# An antibody Fv against adenylate kinase

Adenylate kinase is the enzyme that interconverts ATP and AMP with two molecules of ADP. The site studied here spanned neighbouring helices, a short strand and the C-terminal tail.

Target sequence: MRLILLGPPGAGKGTQAGLLTKKHGIPQLSTGDMLRAAVAQQSEIGKRAKAVMDAGQLVSDEIVNQIVSERIDAPDCANGFILDGYPRTVPQAQALSQMLSGKGLKLDAVIELKVDENALVKRMESRVAETIAKGAQVRSDDNPEAFRKRLVEYREKTAPLSSYYAGTGELRIINGMAPVEEVTAEIERILVPA

Starting antibody: VH: QVQLVQSGAEVKKPGASVKVSCKASGYTITNSYYHWVRQAPGQGLEWIGKIFPFNNATHFNQKFEDRATLTVDRSTSTVYMELSSLRSEDTAVYYCAKSDYRALGYWGQGTTVTVSS VL: DIQMTQSPSSLSASVGDRVTITCRTSGNIGYDVAWYQQKPGKAPKLLIYNANYLADAVPSRFSGSGSGTDYTLTISSLQPEDFATYYCQHSRRFPYTFGGGTKVEIK

The predicted pose of the binder on its target:
Amino acid sequence: MRLILLGPPGAGKGTQAGLLTKKHGIPQLSTGDMLRAAVAQQSEIGKRAKAVMDAGQLVSDEIVNQIVSERIDAPDCANGFILDGYPRTVPQAQALSQMLSGKGLKLDAVIELKVDENALVKRMESRVAETIAKGAQVRSDDNPEAFRKRLVEYREKTAPLSSYYAGTGELRIINGMAPVEEVTAEIERILVPA
Amino acid sequence: QVQLVQSGAEVKKPGASVKVSCKASGYTITNSYYHWVRQAPGQGLEWIGKIFPFNNATHFNQKFEDRATLTVDRSTSTVYMELSSLRSEDTAVYYCAKSDYRALGYWGQGTTVTVSS
Amino acid sequence: DIQMTQSPSSLSASVGDRVTITCRTSGNIGYDVAWYQQKPGKAPKLLIYNANYLADAVPSRFSGSGSGTDYTLTISSLQPEDFATYYCQHSRRFPYTFGGGTKVEIK
């Protein structure tokens, strides 16, 4: 089972990733965690990444792609993995495709959790109102206006990637507003081999 | 806006070949699969195959695999379908289409191919 | 090959009618179903993808439903521009196949 999960803030992406990783015995792989682990282990690619970061520079696609390549070779990825936060661009998606093909692997799906953004904002508004009623402090990123801004940013950053995977036929859309167990069942139905 | 513009109508004799072009605009051609579908007069739709212009990967309906060739010219953003050893039953309108969400989201205008003795 | 059995093959309806078209498959195709509208002399036009999502600019009177082997296209209130032939199609595995079509005619 080799997946990419896409979904805006509040879509339940983390919940689904947790359920799938536990049920299938596969890791969730984030770019940040992979980078930190490579640096901590002092791998050759981790040393290169550390040198770039210590120089105050952004880690290149070449370095990120190599870190991902080495990470998916690990024994805990033998039954698959879930990628989160990578790829973030079409060039990275193309590099991932070539990387997996070179290993005799392929993605099973790119899952996009589709949401009703207005409904998510309203749920945030209700949660904020309950927090205020209890006398608790509302975090700056929990207010409805900040949440709506994060939704807009997510859409803008993800649109080219979603368009790419729609064009390759790897993108599968699931109703992210459905109950948690129904969303999980839908993901598993998509993954049944033809 | 995605547009697919196909080459003009063709009249061929049995045993000949036909090559139909499909020029894509409004989308990066290497970011999608392109499909070919045909429709015989008064009949339904039949999928021929698809190509991924990024790496030239192809998949065919086995019915056509021995006679159909899909190619791409990335410099002109044009996909081609060539069908060889034509028969009268190959008379149809041939459509190219761009993949979108595992569906055929955008279609060319169609190319009529007539095979007659 | 997965067979797509579409029914009815034709129907007559009046403007304002609710129209339902079904597609049954010989094997489980999950949500890998699309629906197309085709008018005479024109290319097909995508209406529904992923079984129940409207394509861009498609009126909300169109809806899709179903999963597994039974799928439905519904037009909630038929309009004059909806008289056409409709096709279902699966994209689960090769070869992709289409249903036989449903011609919707004015009563």

All structures and binding outcomes below came from a model, and none was measured. Numbering runs sequentially along each chain. Antibody residues are marked VH or VL, and unmarked residues belong to the target. Each design was built from, and compared with, the best design so far, initially the starting antibody.

## The helix ends and the adjoining strand

The first design paired VH F52G with VL N50K. VH Phe52 had rested on Thr168, while VL Asn50 only grazed Ile173. It came out far behind in the prediction, with no reliable placement on the target. Losing the aromatic ring may have left a gap over Thr168, though the lysine could also have contributed.

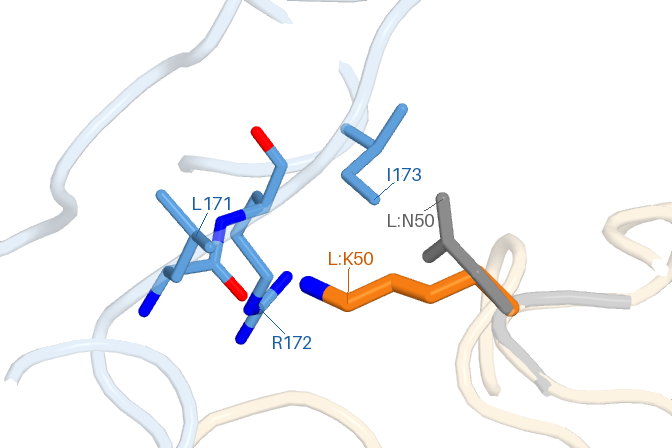
VL N50K overlaid on the earlier pose near Leu171, Arg172 and Ile173, with the old side chain gray, the new one orange and target residues blue. Each close-up shows one of several predicted models, with close polar atoms joined by dashes; the text goes by what most predictions agree on, which may be fewer bonds.

In VH N31Q/Y101R, VH Asn31 had hydrogen-bonded to Gln94 and touched Tyr164, and VH Tyr101 had covered Ala166, Leu171 and Ile173. The design was predicted to bind more weakly. The glutamine touched Val90 and Tyr164 but missed the hydrogen bond. The arginine kept a backbone bond to Ala166 yet left Leu171 and Ile173, probably a poor patch for a charge. VL Tyr31 also lost its bond to Glu186.

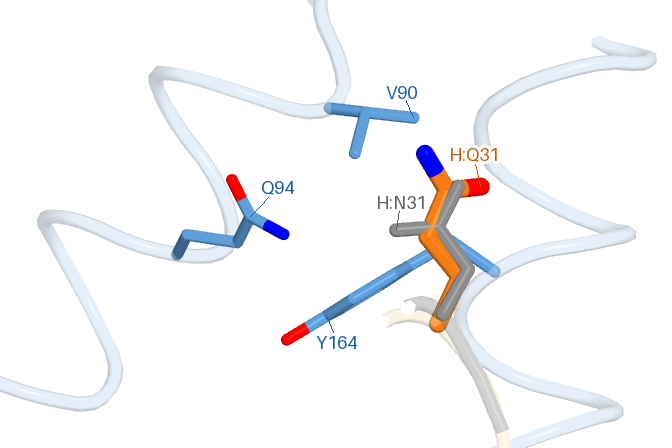
VH N31Q beside Val90, Gln94 and Tyr164.

VL Y49H/R92L changed VL Tyr49, which brushed Ile173, and VL Arg92, which bonded to the Val192 backbone and touched Ala194 near the like-charged Arg172. This design fell behind in the prediction. The histidine still brushed Ile173, but the leucine made no lasting contact. Any relief from charge repulsion apparently did not repay the lost hold on the tail.

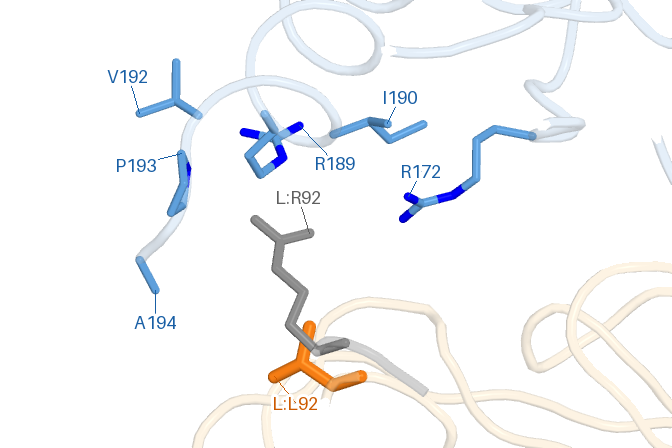
VL R92L near Arg172, Val192, Pro193 and Ala194.

Next came VH Y27G/VL Y53M. VH Tyr27 had hydrogen-bonded to Ser163, and VL Tyr53 had lain against Ile173. Weaker binding was predicted. The glycine made no stable contact, the methionine shifted to Lys114, and VH Ser32 lost its bond to Gly167. The cost could not be assigned to either swap alone.

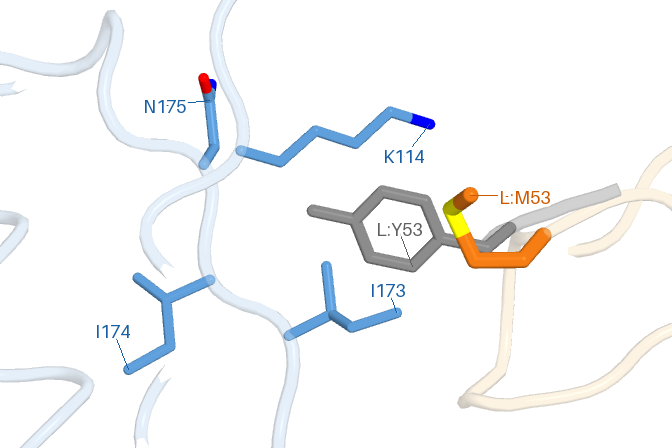
VL Y53M with Lys114, Ile173 and Asn175.

VH N31Y/R102Q replaced the Gln94 partner, VH Asn31, along with VH Arg102, which bonded to the Gly169 backbone and lay against Arg172. The prediction put it far behind and settled on no dependable complex. Both original hydrogen bonds were at risk, which may have outweighed removing a positive charge beside Arg172.

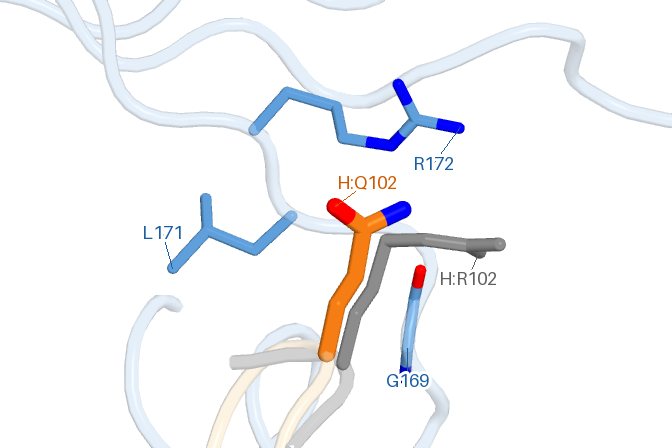
VH R102Q overlaid on the earlier pose beside Gly169, Leu171 and Arg172.

VH Y27L/S99Q altered the Ser163 partner, VH Tyr27, and VH Ser99, which skimmed Ala166 and Gly167. Predicted binding was about unchanged. The leucine made no lasting contact, the glutamine brushed Ala166 through Gly169, and VH Ser32 again lost its Gly167 bond. The Ser163 bonds therefore looked dispensable, unless the glutamine compensated.

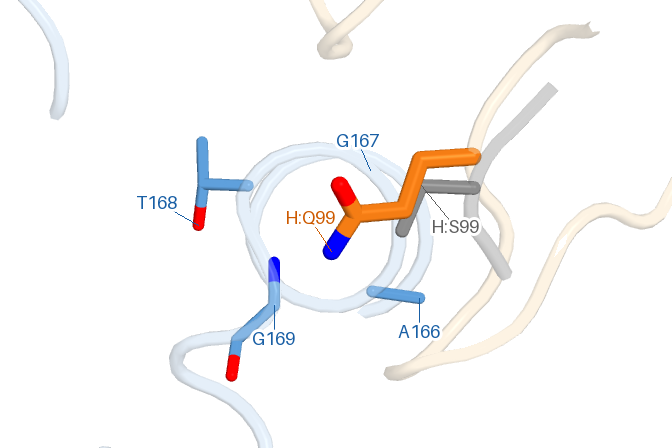
VH S99Q alongside Ala166, Gly167, Thr168 and Gly169.

## The tail and the charged residues

VH F54L/VL R92W exchanged VH Phe54, which sat on Gln94 and Gln98, and the tail-binding VL Arg92. It was predicted to bind much more weakly, and its position was uncertain. Tryptophan may have been too bulky beside the tail, but no contacts were available to test that.

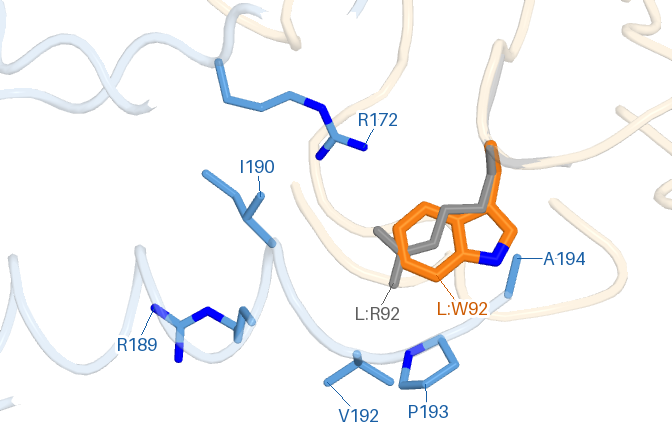
VL R92W overlaid on the earlier pose near Arg172, Val192 and Ala194.

With VH Y101W/VL D32R, the swaps fell on VH Tyr101, over the hydrophobic patch, and VL Asp32, the salt-bridge partner of Arg172. The design finished far behind in the prediction, without a credible pose. Turning an attraction to Arg172 into a repulsion was a likely cause, although the larger ring may also have fitted badly.

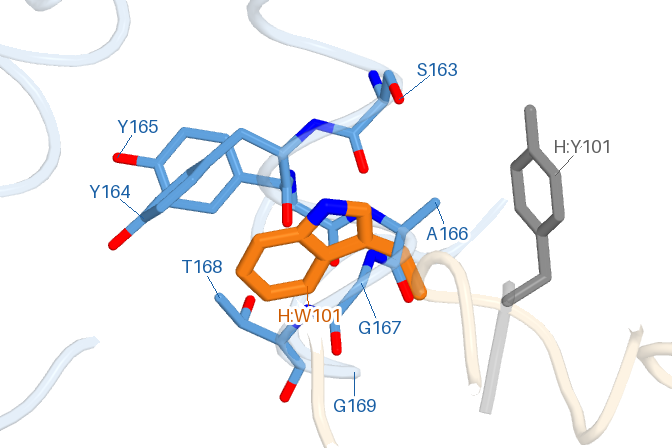
VH Y101W overlaid on the earlier pose near Tyr165, Ala166 and Gly167.

## Around Gly167 and the flanking helices

VH Y27V/S32L took out VH Tyr27 at Ser163 and VH Ser32, which nestled against Gly167 and bonded to its backbone. Much weaker binding was predicted, with no trustworthy structure. Since an earlier design had tolerated losing the tyrosine, crowding by the leucine seemed the likelier problem.

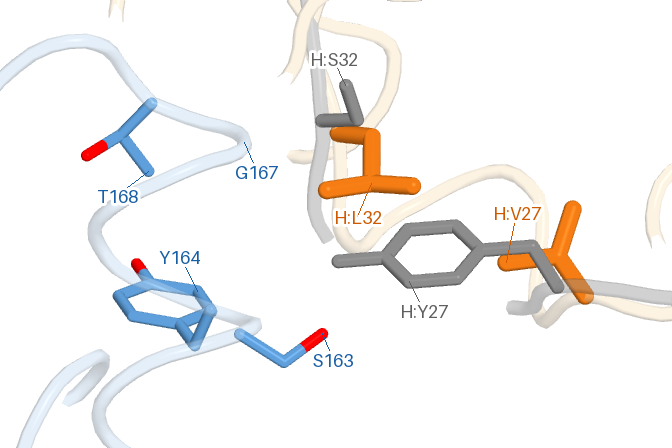
VH Y27V/S32L overlaid on the earlier pose beside Ser163, Tyr164, Gly167 and Thr168.

In VH T30L/VL Y31W, VH Thr30 had just reached Gln94, and VL Tyr31 had both touched and hydrogen-bonded to Glu186. The design came out behind in the prediction. The leucine found no steady partner, and the tryptophan lay on Arg189 instead of Glu186. VL Tyr53 gained a bond to the Ile173 backbone, perhaps too little to offset losing the hydroxyl that suited glutamate.

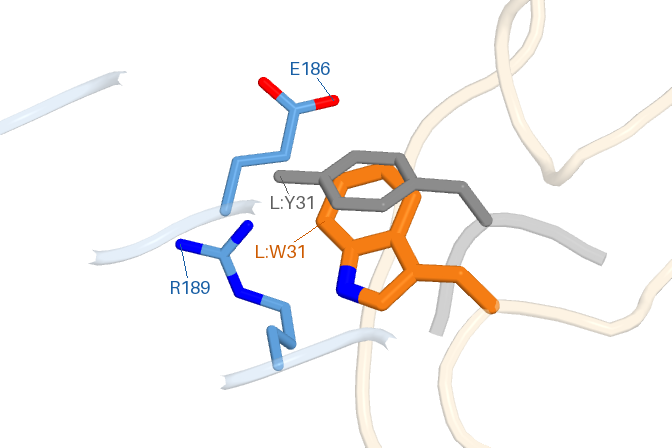
VL Y31W beside Glu186 and Arg189.

VH F52Q/VL Y49F changed the ring on Thr168, VH Phe52, and the light Ile173 contact of VL Tyr49. Predicted binding was far weaker. The new phenylalanine still brushed Ile173, whereas the glutamine made no stable contact. Together with the first design, this suggested that Thr168 needed nonpolar cover.

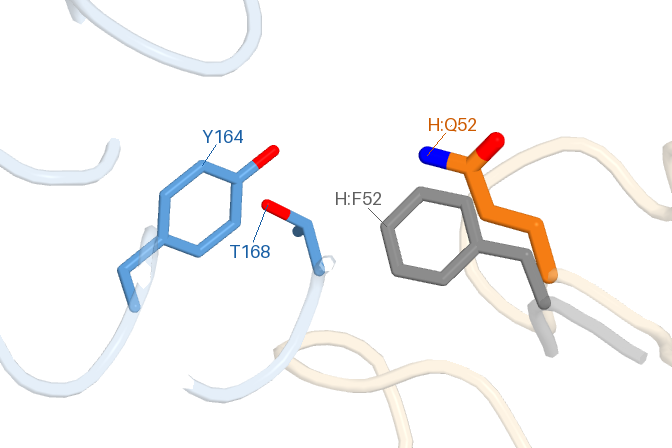
VH F52Q near Tyr164 and Thr168.

VH S32G/F54I replaced VH Ser32 at Gly167 and VH Phe54 at Gln94 and Gln98. It trailed by a wide margin in the prediction and could not be placed reliably. Glycine may have loosened its loop, or the beta-branched isoleucine may have sat awkwardly on the helix.

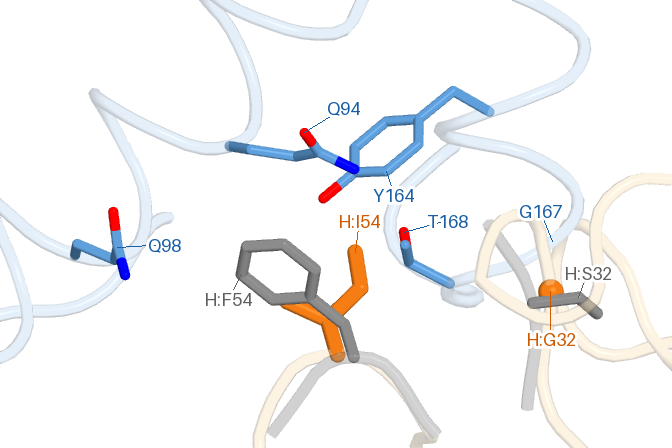
VH S32G/F54I overlaid on the earlier pose near Gln94, Gln98 and Gly167.

VH N31W/VL Y53F enlarged VH Asn31, at Gln94 and Tyr164, and removed the hydroxyl from VL Tyr53, at Ile173. This design was predicted to bind far more weakly, with no convincing pose. Tryptophan was the more drastic swap and possibly overfilled the space that asparagine occupied.

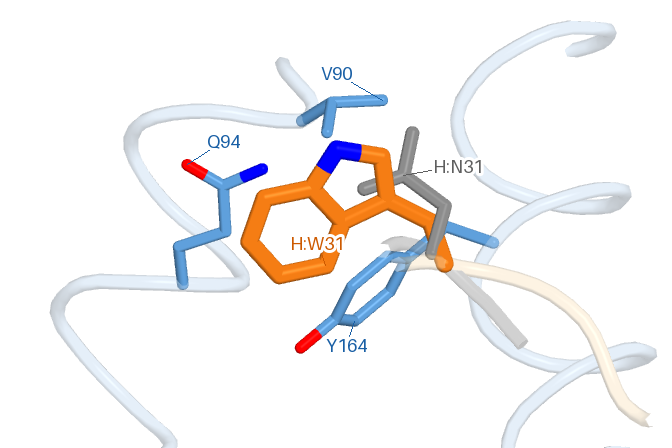
VH N31W near Val90, Gln94 and Tyr164.

## The third heavy-chain loop and its neighbours

VH S99T/D100W changed two residues with only glancing contacts, VH Ser99 at Ala166 and Gly167, and VH Asp100 at Ala166. The design came out ahead in the prediction, and both swaps were carried forward. The threonine now pressed on Gly167 and the tryptophan on Ala166. Added nonpolar surface plausibly suited these small, uncharged residues, though neither swap was tried alone.

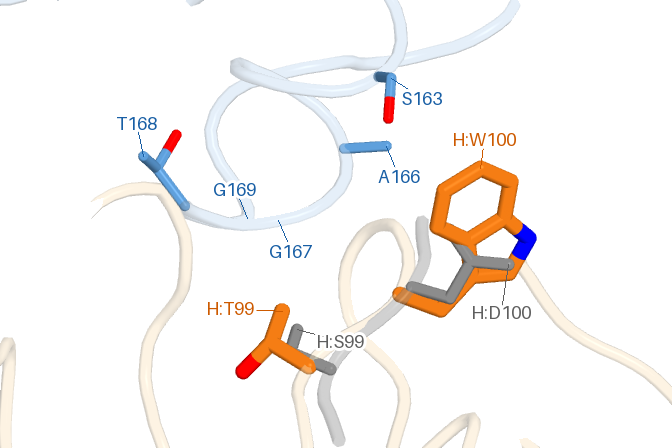
VH S99T/D100W beside Ser163, Ala166, Gly167 and Thr168.

VH N31M/T99Y then replaced VH Asn31, bonded to Gln94, and the new VH Thr99 on Gly167. Against the best design so far, it was predicted to bind much more weakly. The methionine touched Val90 and Tyr164 without the hydrogen bond, and the tyrosine moved to Thr168 and Gly169. Every design replacing VH Asn31 had fared worse, hinting that its short amide mattered, although each carried a second swap.

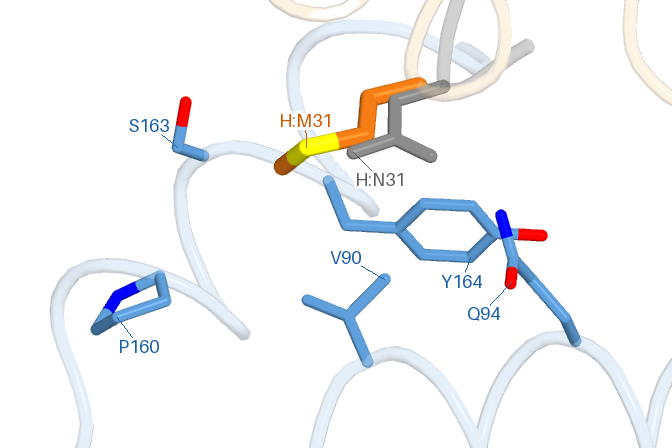
VH N31M near Val90, Gln94 and Tyr164.

VH Y101M/VL R92H returned to VH Tyr101, on Ala166, Leu171 and Ile173, and VL Arg92, on the tail. Tighter binding was predicted, so this became the best design so far. The methionine preserved the tyrosine's contacts, including the backbone bond. The histidine lay against Val192 and Ala194 and bonded to the Pro193 backbone, probably holding the tail with less repulsion from Arg172. Nearby, VL Asn28 reached Val192, VL Arg93 reached Ala194 and VL Tyr53 bonded to the Ile173 backbone, while VH Arg102 stopped pressing on Arg172.

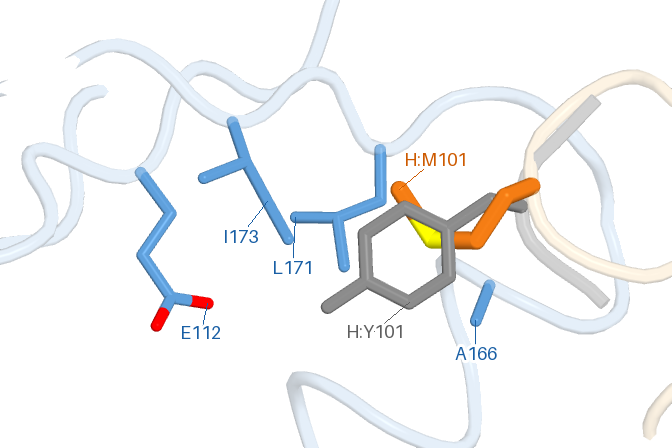
VH Y101M beside Ala166, Leu171 and Ile173.

VH F54L/VL Y53K changed VH Phe54, on Gln94 and Gln98, and VL Tyr53, now bonded to Ile173. It moved ahead in the prediction, and both swaps were kept. The leucine retained both glutamine contacts, the lysine only grazed Ile173, and VH Asn55 gained a hydrogen bond to Ser101. That bond may have helped, but the contacts did not fully explain the gain. The earlier setback with VH F54L thus probably reflected its partner swap or the different background.

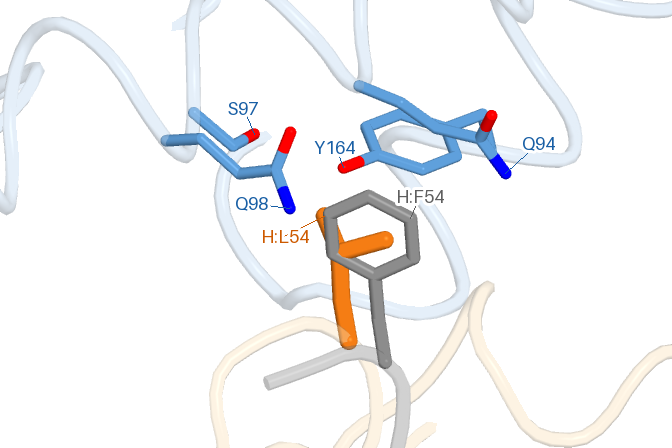
VH F54L beside Gln94, Ser97, Gln98 and Tyr164.

## The whole interface

The best design overall carried VH F54L/S99T/D100W/Y101M and VL Y53K/R92H. It was predicted to bind much more tightly than the starting antibody, and its interface was modelled with confidence.

Final antibody: VH: QVQLVQSGAEVKKPGASVKVSCKASGYTITNSYYHWVRQAPGQGLEWIGKIFPLNNATHFNQKFEDRATLTVDRSTSTVYMELSSLRSEDTAVYYCAKTWMRALGYWGQGTTVTVSS VL: DIQMTQSPSSLSASVGDRVTITCRTSGNIGYDVAWYQQKPGKAPKLLIYNANKLADAVPSRFSGSGSGTDYTLTISSLQPEDFATYYCQHSHRFPYTFGGGTKVEIK

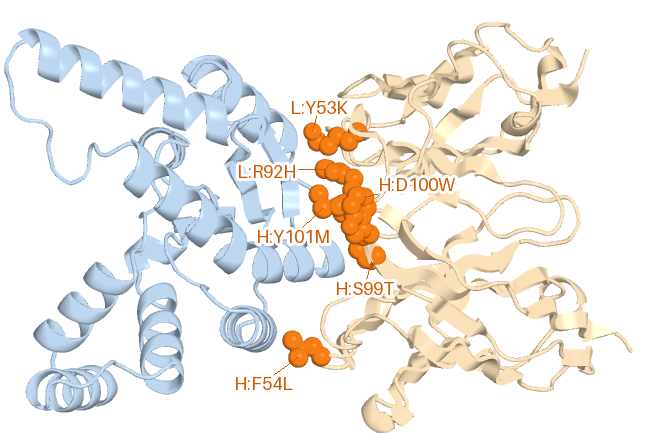
The final complex, with the target pale blue, the antibody pale orange and side chains that differ from the start as orange spheres.

Because the swaps came in pairs, individual preferences remained inferences. The predictions favored a close fit around Ala166 through Gly169: serine at VH 32, threonine at VH 99, phenylalanine at VH 52, and backbone hydrogen bonds from VH 33 and VH 101. VH Trp100 arrived with a gain, but its Ala166 contact was not evident in the final complex. Leu171 and Ile173 suited a flexible hydrophobic side chain at VH 101, and Gln94 and Gln98 accepted leucine at VH 54.

Among polar partners, the predictions favored VH Asn31 for Gln94, VL Asp32 for Arg172, VL Tyr31 for Glu186 and Arg189, and VL His92 for the tail. They disfavored designs with larger residues at VH 31 or VH 32, glycine or glutamine at VH 52, arginine at VH 101 or VL 32, and leucine or tryptophan at VL 92.